The starting design was an 87-residue minibinder that lay with two helices against ribosome-binding factor A from Aquificota. All structures and binding effects described here were computed, and none was measured.

Target sequence: MKGGHRIERLQELFKEEISRMLVEGRIKDPGVGFVTITKVEVTRDLSFATVYFSVMGSEEEKEETLHALERAAGYIQGQMGRSIRVRKIPRLRFKVDKNLEHSLRIGELLQKIREKK

Starting binder sequence: MNLIERILIKSVKQARRVVRELRRAGASEEEIEEVIEQVLLHAMLRIRNVRYFQRRHGHGYDSEEFREFRREFYRRFYREEEEEEEQ

On binder helix 1, L3, R6 and I7 gathered around target V23, Q14 rested on target F34, and R17 formed a salt bridge with target E61. On helix 2, V39, H42, L45 and R46 covered a surface formed by target F34, T36 and M56, while N49 and V50 met the target helix around S19. Binder residues nearer the connecting loop touched the target between R105 and I113. Each variant was made from, and compared with, the best design up to that point, termed the parent. All swaps were in the binder.

Checked in silico, L3F/L22F looked like a large downgrade. In helix 1 of the parent, L3 lay against target R20, V23 and E24, and L22 against target L110. The variant could not be placed reliably on the target. A rigid phenyl ring may have been too bulky at one or both sites, but the two swaps were not separated.

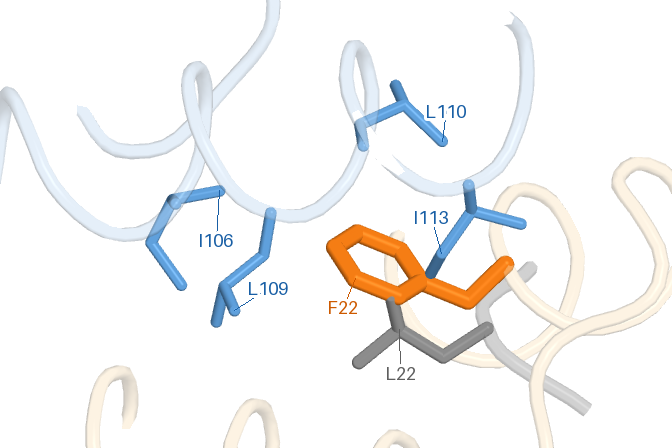
The L22F swap, with the old side chain in gray, the new one in orange, and target I106, L109, L110 and I113 in blue. Here and below, any dashes link polar atoms that lie close in one sampled model; the text counts only contacts that most of the models share.

G26I/Q38F left predicted binding essentially unchanged. On helix 2, F38 packed against target M56, L100 and E101, where glutamine had only grazed the surface, while I26 in the loop found no lasting partner. Binder A25 and V35 lost their contacts with target I113 and I106, which may have offset the new packing. The parent was retained.

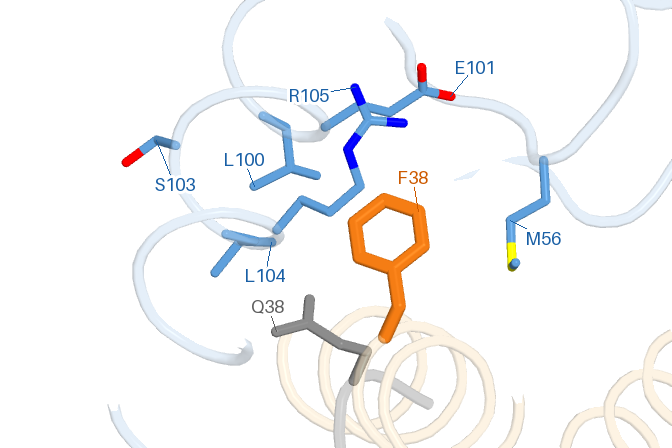
Q38F beside target M56, L100 and E101.

With L3F/E21D/A25K/R51A, the binder was predicted to bind far less readily. Of the replaced residues, L3 had packed around target V23 and A25 against target I113, whereas E21 and R51 had made little or no contact. No dependable complex emerged, so the cause remained uncertain, although both variants carrying L3F had now fared badly.

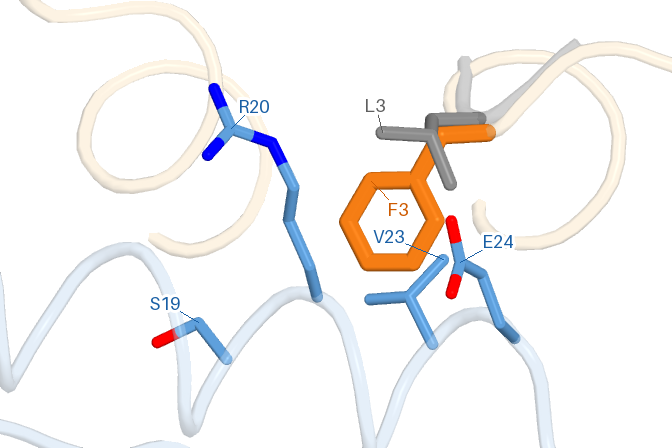
L3F near target R20, V23 and E24, with the variant superimposed on the parent's pose.

Introducing Q14L/L45S gave much looser binding in the model. L14 on helix 1 still touched target F34 but could not reproduce glutamine's hydrogen bond to the target M56 backbone. On helix 2, S45 traded packing on target T36 for a hydrogen bond, and binder V39 lost contact with target F34. The new polar contact was perhaps poor compensation, since such bonds compete with water.

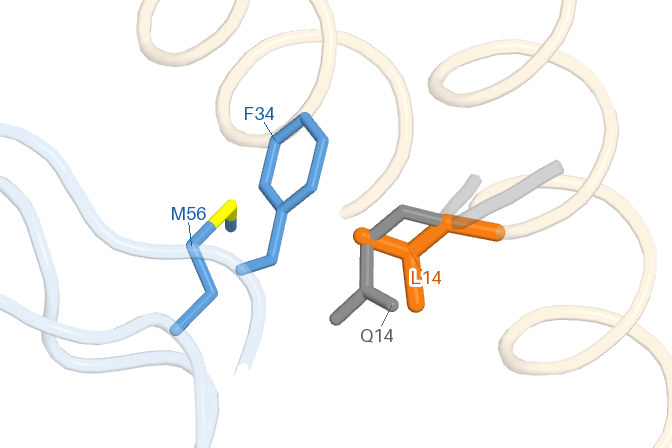
Q14L beside target F34 and M56.

The predicted affinity of the I7V/S11M/E21H/V50I variant decreased sharply. Binder I7 had packed against target V23, and V50 against target S19 and R20, while S11 and E21 had only brushed the target. The larger side chains at 11 and 50 might have crowded the interface, but without a trustworthy pose no single swap could be blamed.

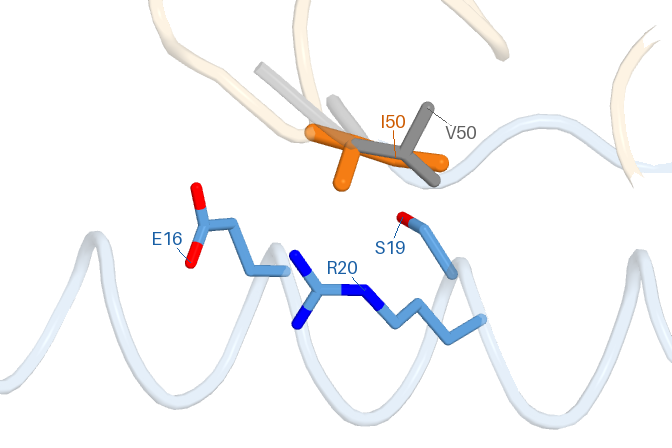
V50I near target E16, S19 and R20, with the variant overlaid on the parent's pose.

Assessed computationally, Q14L/E34D/H42L/R51F looked like a downgrade. L14 gave up the hydrogen bond to the target M56 backbone, and the shorter D34 lost the salt bridge to target R105. L42 packed against target M56 and L104 but lacked histidine's contacts with target F34, T36 and S54, and F51 scarcely reached target E16. The lost polar contacts plausibly outweighed the added hydrophobic surface.

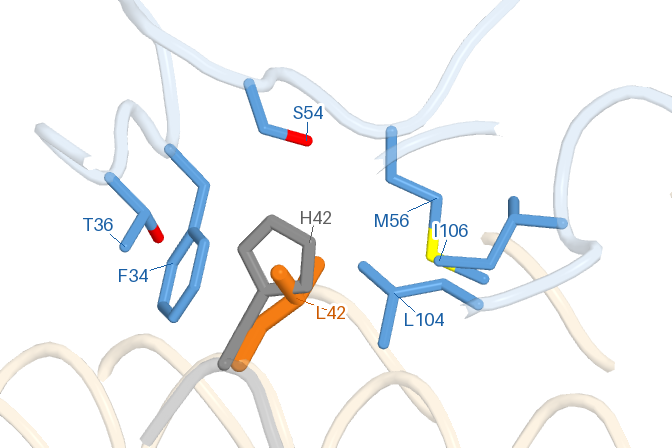
H42L among target F34, T36, M56 and L104.

K10Y/E31R had little effect on predicted binding. Y10 on helix 1 settled against target F34, which lysine had only skimmed. On helix 2, R31 did not keep glutamate's contact with target L109, and binder E34 lost its salt bridge to target R105. Gain and loss may have cancelled, and neither swap was kept.

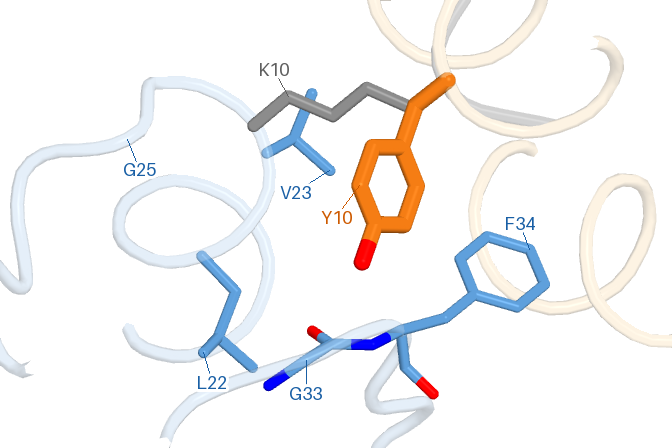
K10Y near target V23 and F34.

Carrying I7F/R17V/E31M/H42S, the binder was expected to engage the target much less readily. Valine could not replace the salt bridge from binder R17 to target E61, and serine was probably too small to cover target F34, S54 and M56 as H42 had. The other swaps altered side chains resting on target V23 and L109. No credible bound arrangement was found to distinguish these effects.

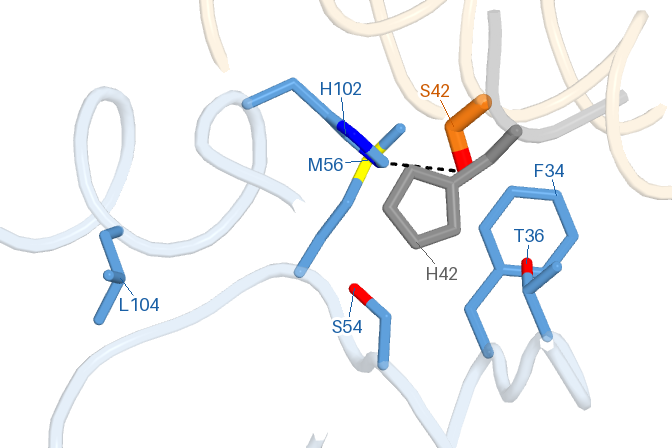
H42S among target F34, T36, S54 and M56.

When L3Y/I7Y/K10R/A27S was introduced, modelled binding became far looser. L3 and I7, a turn apart on helix 1, had shared target V23, whereas K10 and loop residue A27 had been marginal contacts. Two tyrosines may have overfilled the space around target V23, though the variant's placement was too uncertain to show this.

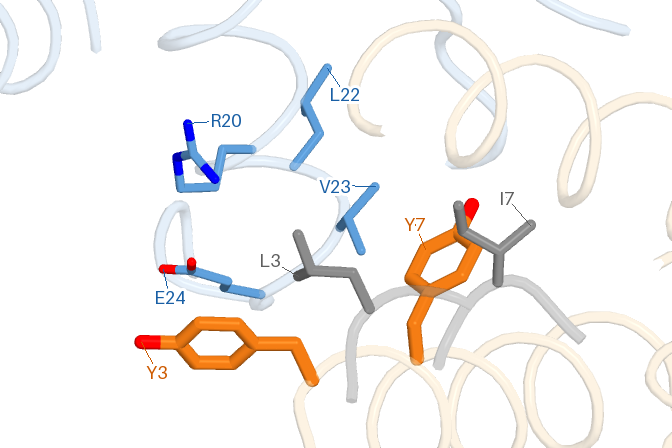
L3Y and I7Y beside target R20, V23 and E24.

Computed affinity decreased for the R6E/R17H/E31Q/E34Y variant. E6 lost arginine's packing on target V23 and E24, and H17 retained only a glancing contact with target E61. Q31 stayed on target L109, while Y34 exchanged the salt bridge with target R105 for hydrogen bonds to the backbone of target S103 and L104. Removing two arginines that faced acidic target residues was a plausible cost.

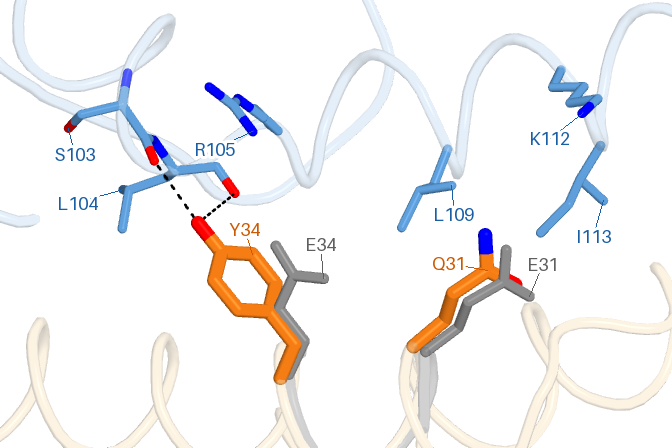
E31Q and E34Y near target S103, L104, R105 and L109.

In silico, A27I/H42Q/R46Y/R51V appeared to be a severe downgrade. Binder A27 and R51 had contributed little contact, but H42 and R46 had both packed against target F34 and had hydrogen-bonded to target T36 and the V35 backbone, respectively. Disturbing this helix 2 pair seemed the likelier cause, although the variant yielded no reliable complex.

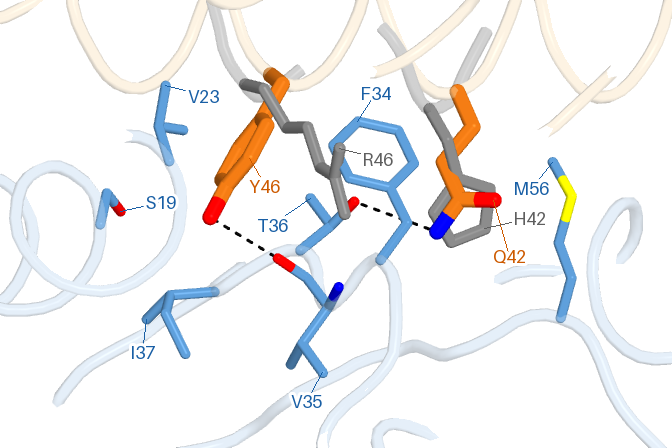
R46Y and H42Q near target F34, V35, T36 and M56.

H42L/R46Q greatly strengthened predicted binding. L42 gave up histidine's hydrogen bond but packed against target F34, T36 and M56, a largely nonpolar surface suited to leucine. Q46 preserved arginine's packing and its bond to the target V35 backbone, and added a hydrogen bond to target T36. Binder Q38 also gained a bond to the target R105 backbone. Because H42L had earlier appeared in a weaker variant that kept R46, leucine may work best when a neighbour satisfies the target T36 hydroxyl, but neither swap was tested alone. This variant became the parent.

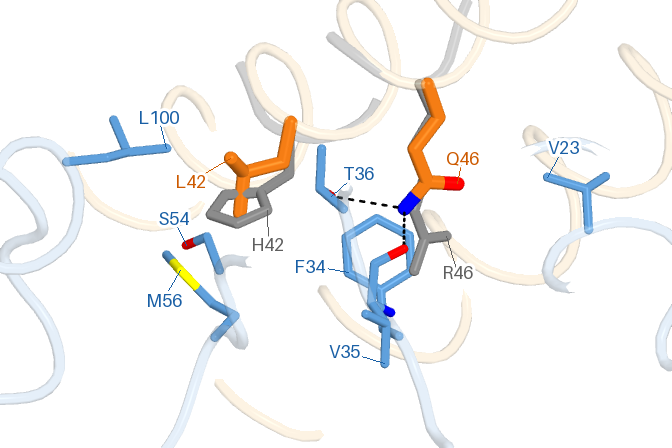
H42L and R46Q with target F34, V35, T36 and M56.

With L3R/Q38N/L42M/Y52L added, the binder was predicted to bind less readily. R3 formed a salt bridge with target E24 but brought a positive charge close to target R20. The shorter N38 kept target M56 while losing hydrogen bonds to the backbone of target S103 and R105. M42 retained leucine's partners and added target S54, and position 52 shifted from target E12 to E16. Repulsion and the lost bonds may both have contributed.

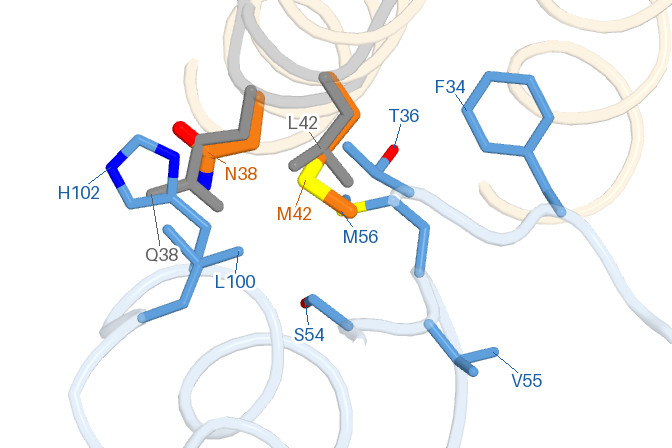
L42M and Q38N near target F34, T36, S54 and M56.

Introducing L45F/Q46P led to far looser predicted binding. Both original helix 2 residues had packed on target T36, and Q46 had supplied hydrogen bonds to target V35 and T36. Proline cannot make those side-chain bonds and tends to disrupt a helix, making it a likely culprit, but the variant had no well-defined pose and F45 could not be cleared.

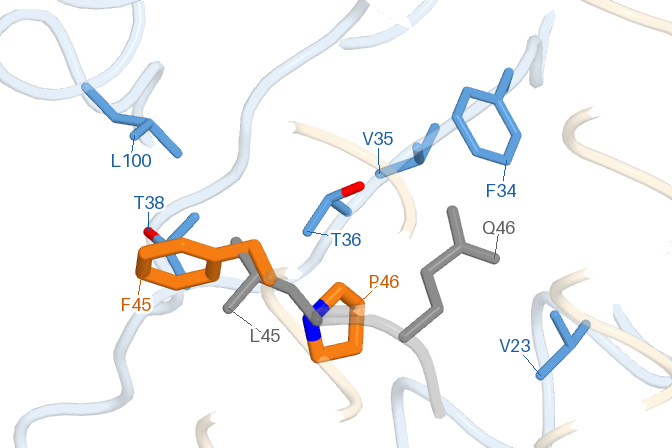
Q46P and L45F beside target F34, V35 and T36.

The modelled affinity of the R6Q/E31Q/Q46M/F53Y variant fell. M46 packed against target S19 and T36 but lacked glutamine's hydrogen bonds and its contact with target F34. Q31 lost salt bridges to target R105 and K112, and Q6 no longer reached target E24. Y53 left target E12 and L13, instead bonding through its backbone to target E16. The result was consistent with a useful amide at 46, though the lost charges could also explain it.

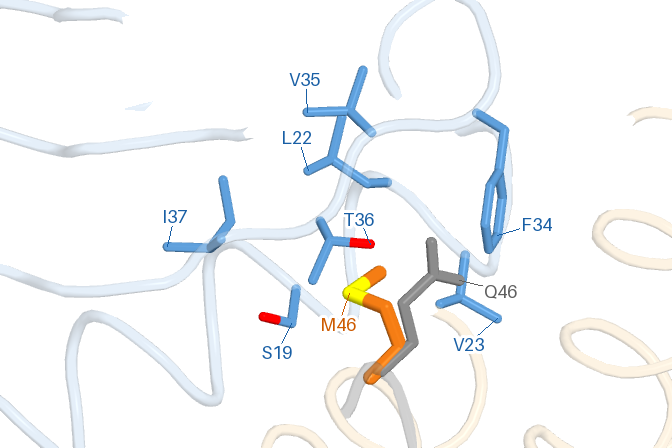
Q46M among target S19, F34, V35 and T36.

Examined computationally, K10Q/S11A/V35A/F53S looked like an upgrade. On helix 1, Q10 hydrogen-bonded to the target V23 backbone and packed against target F34, which A11 also continued to touch. On helix 2, S53 replaced phenylalanine's packing on target E12 and L13 with backbone and side-chain hydrogen bonds to target E16, and binder Y52 picked up target L13. The smaller A35 lost target R105 and I106, and other contacts with that stretch also disappeared. The new hydrogen bonds may have outweighed these losses. All four swaps passed into the new parent.

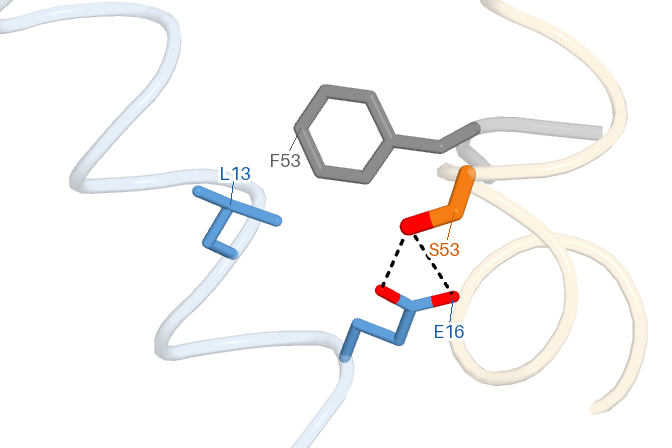
F53S beside target L13 and E16, with the old binder superimposed on the new pose.

I7V/Q14T/L41Y/R56G left computed binding about where it was. V7 still packed on target V23, and T14 touched target F34 and M56, while Y41 hardly reached target L100 and G56 made no lasting contact. Binder R17 gained a hydrogen bond to the target M56 backbone, but binder A11, V39 and Q46 lost target F34, possibly an even trade. The swaps were not carried forward.

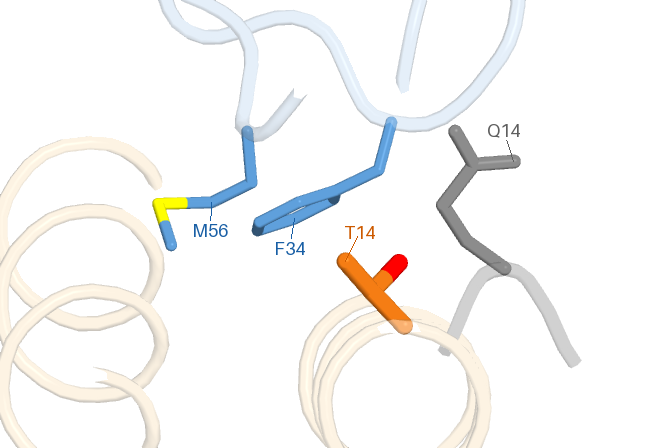
Q14T beside target F34 and M56.

The best design overall therefore carried K10Q/S11A/V35A/H42L/R46Q/F53S. It had a confidently modelled interface and was predicted to bind far better than the starting design.

Final binder sequence: MNLIERILIQAVKQARRVVRELRRAGASEEEIEEAIEQVLLLAMLQIRNVRYSQRRHGHGYDSEEFREFRREFYRRFYREEEEEEEQ

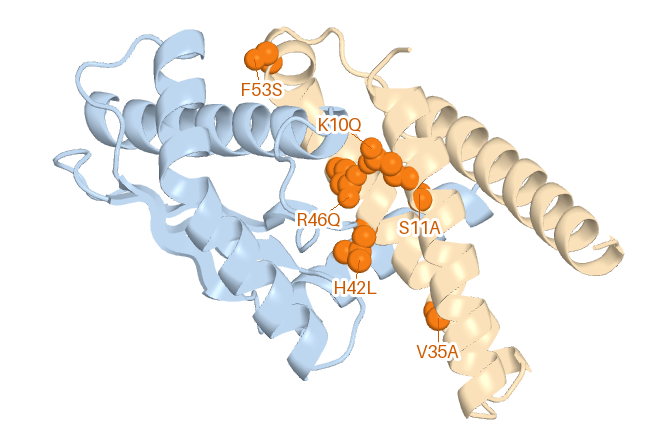
The final complex, with the target in pale blue, the binder in pale orange, and side chains that differ from the start as orange spheres.

Taken together, the predictions favored a binder that covered target F34, T36 and M56 with moderately sized aliphatic side chains at 39, 42 and 45, alongside a glutamine at 46 bonding to target T36 and the V35 backbone. Around this centre they favored neutral polar groups: binder Q10 at the target V23 backbone, N49 at target S19 and the I37 backbone, and S53 at target E16. Helix 1 supplied aliphatic residues at 3 and 7 against target V23, and arginines at 6 and 17 near target E24 and E61. Contacts with target R105 to I113 appeared more expendable.

Because swaps always came in groups, the lessons for individual positions remained inferences. The predictions disfavored variants with aromatic rings at binder positions 3 or 7, arginine at 3, serine or glutamine at 42, serine or phenylalanine at 45, or tyrosine, methionine or proline at 46, as well as those lacking binder R6 or R17. They leaned instead toward compact nonpolar packing bordered by well-placed hydrogen bonds.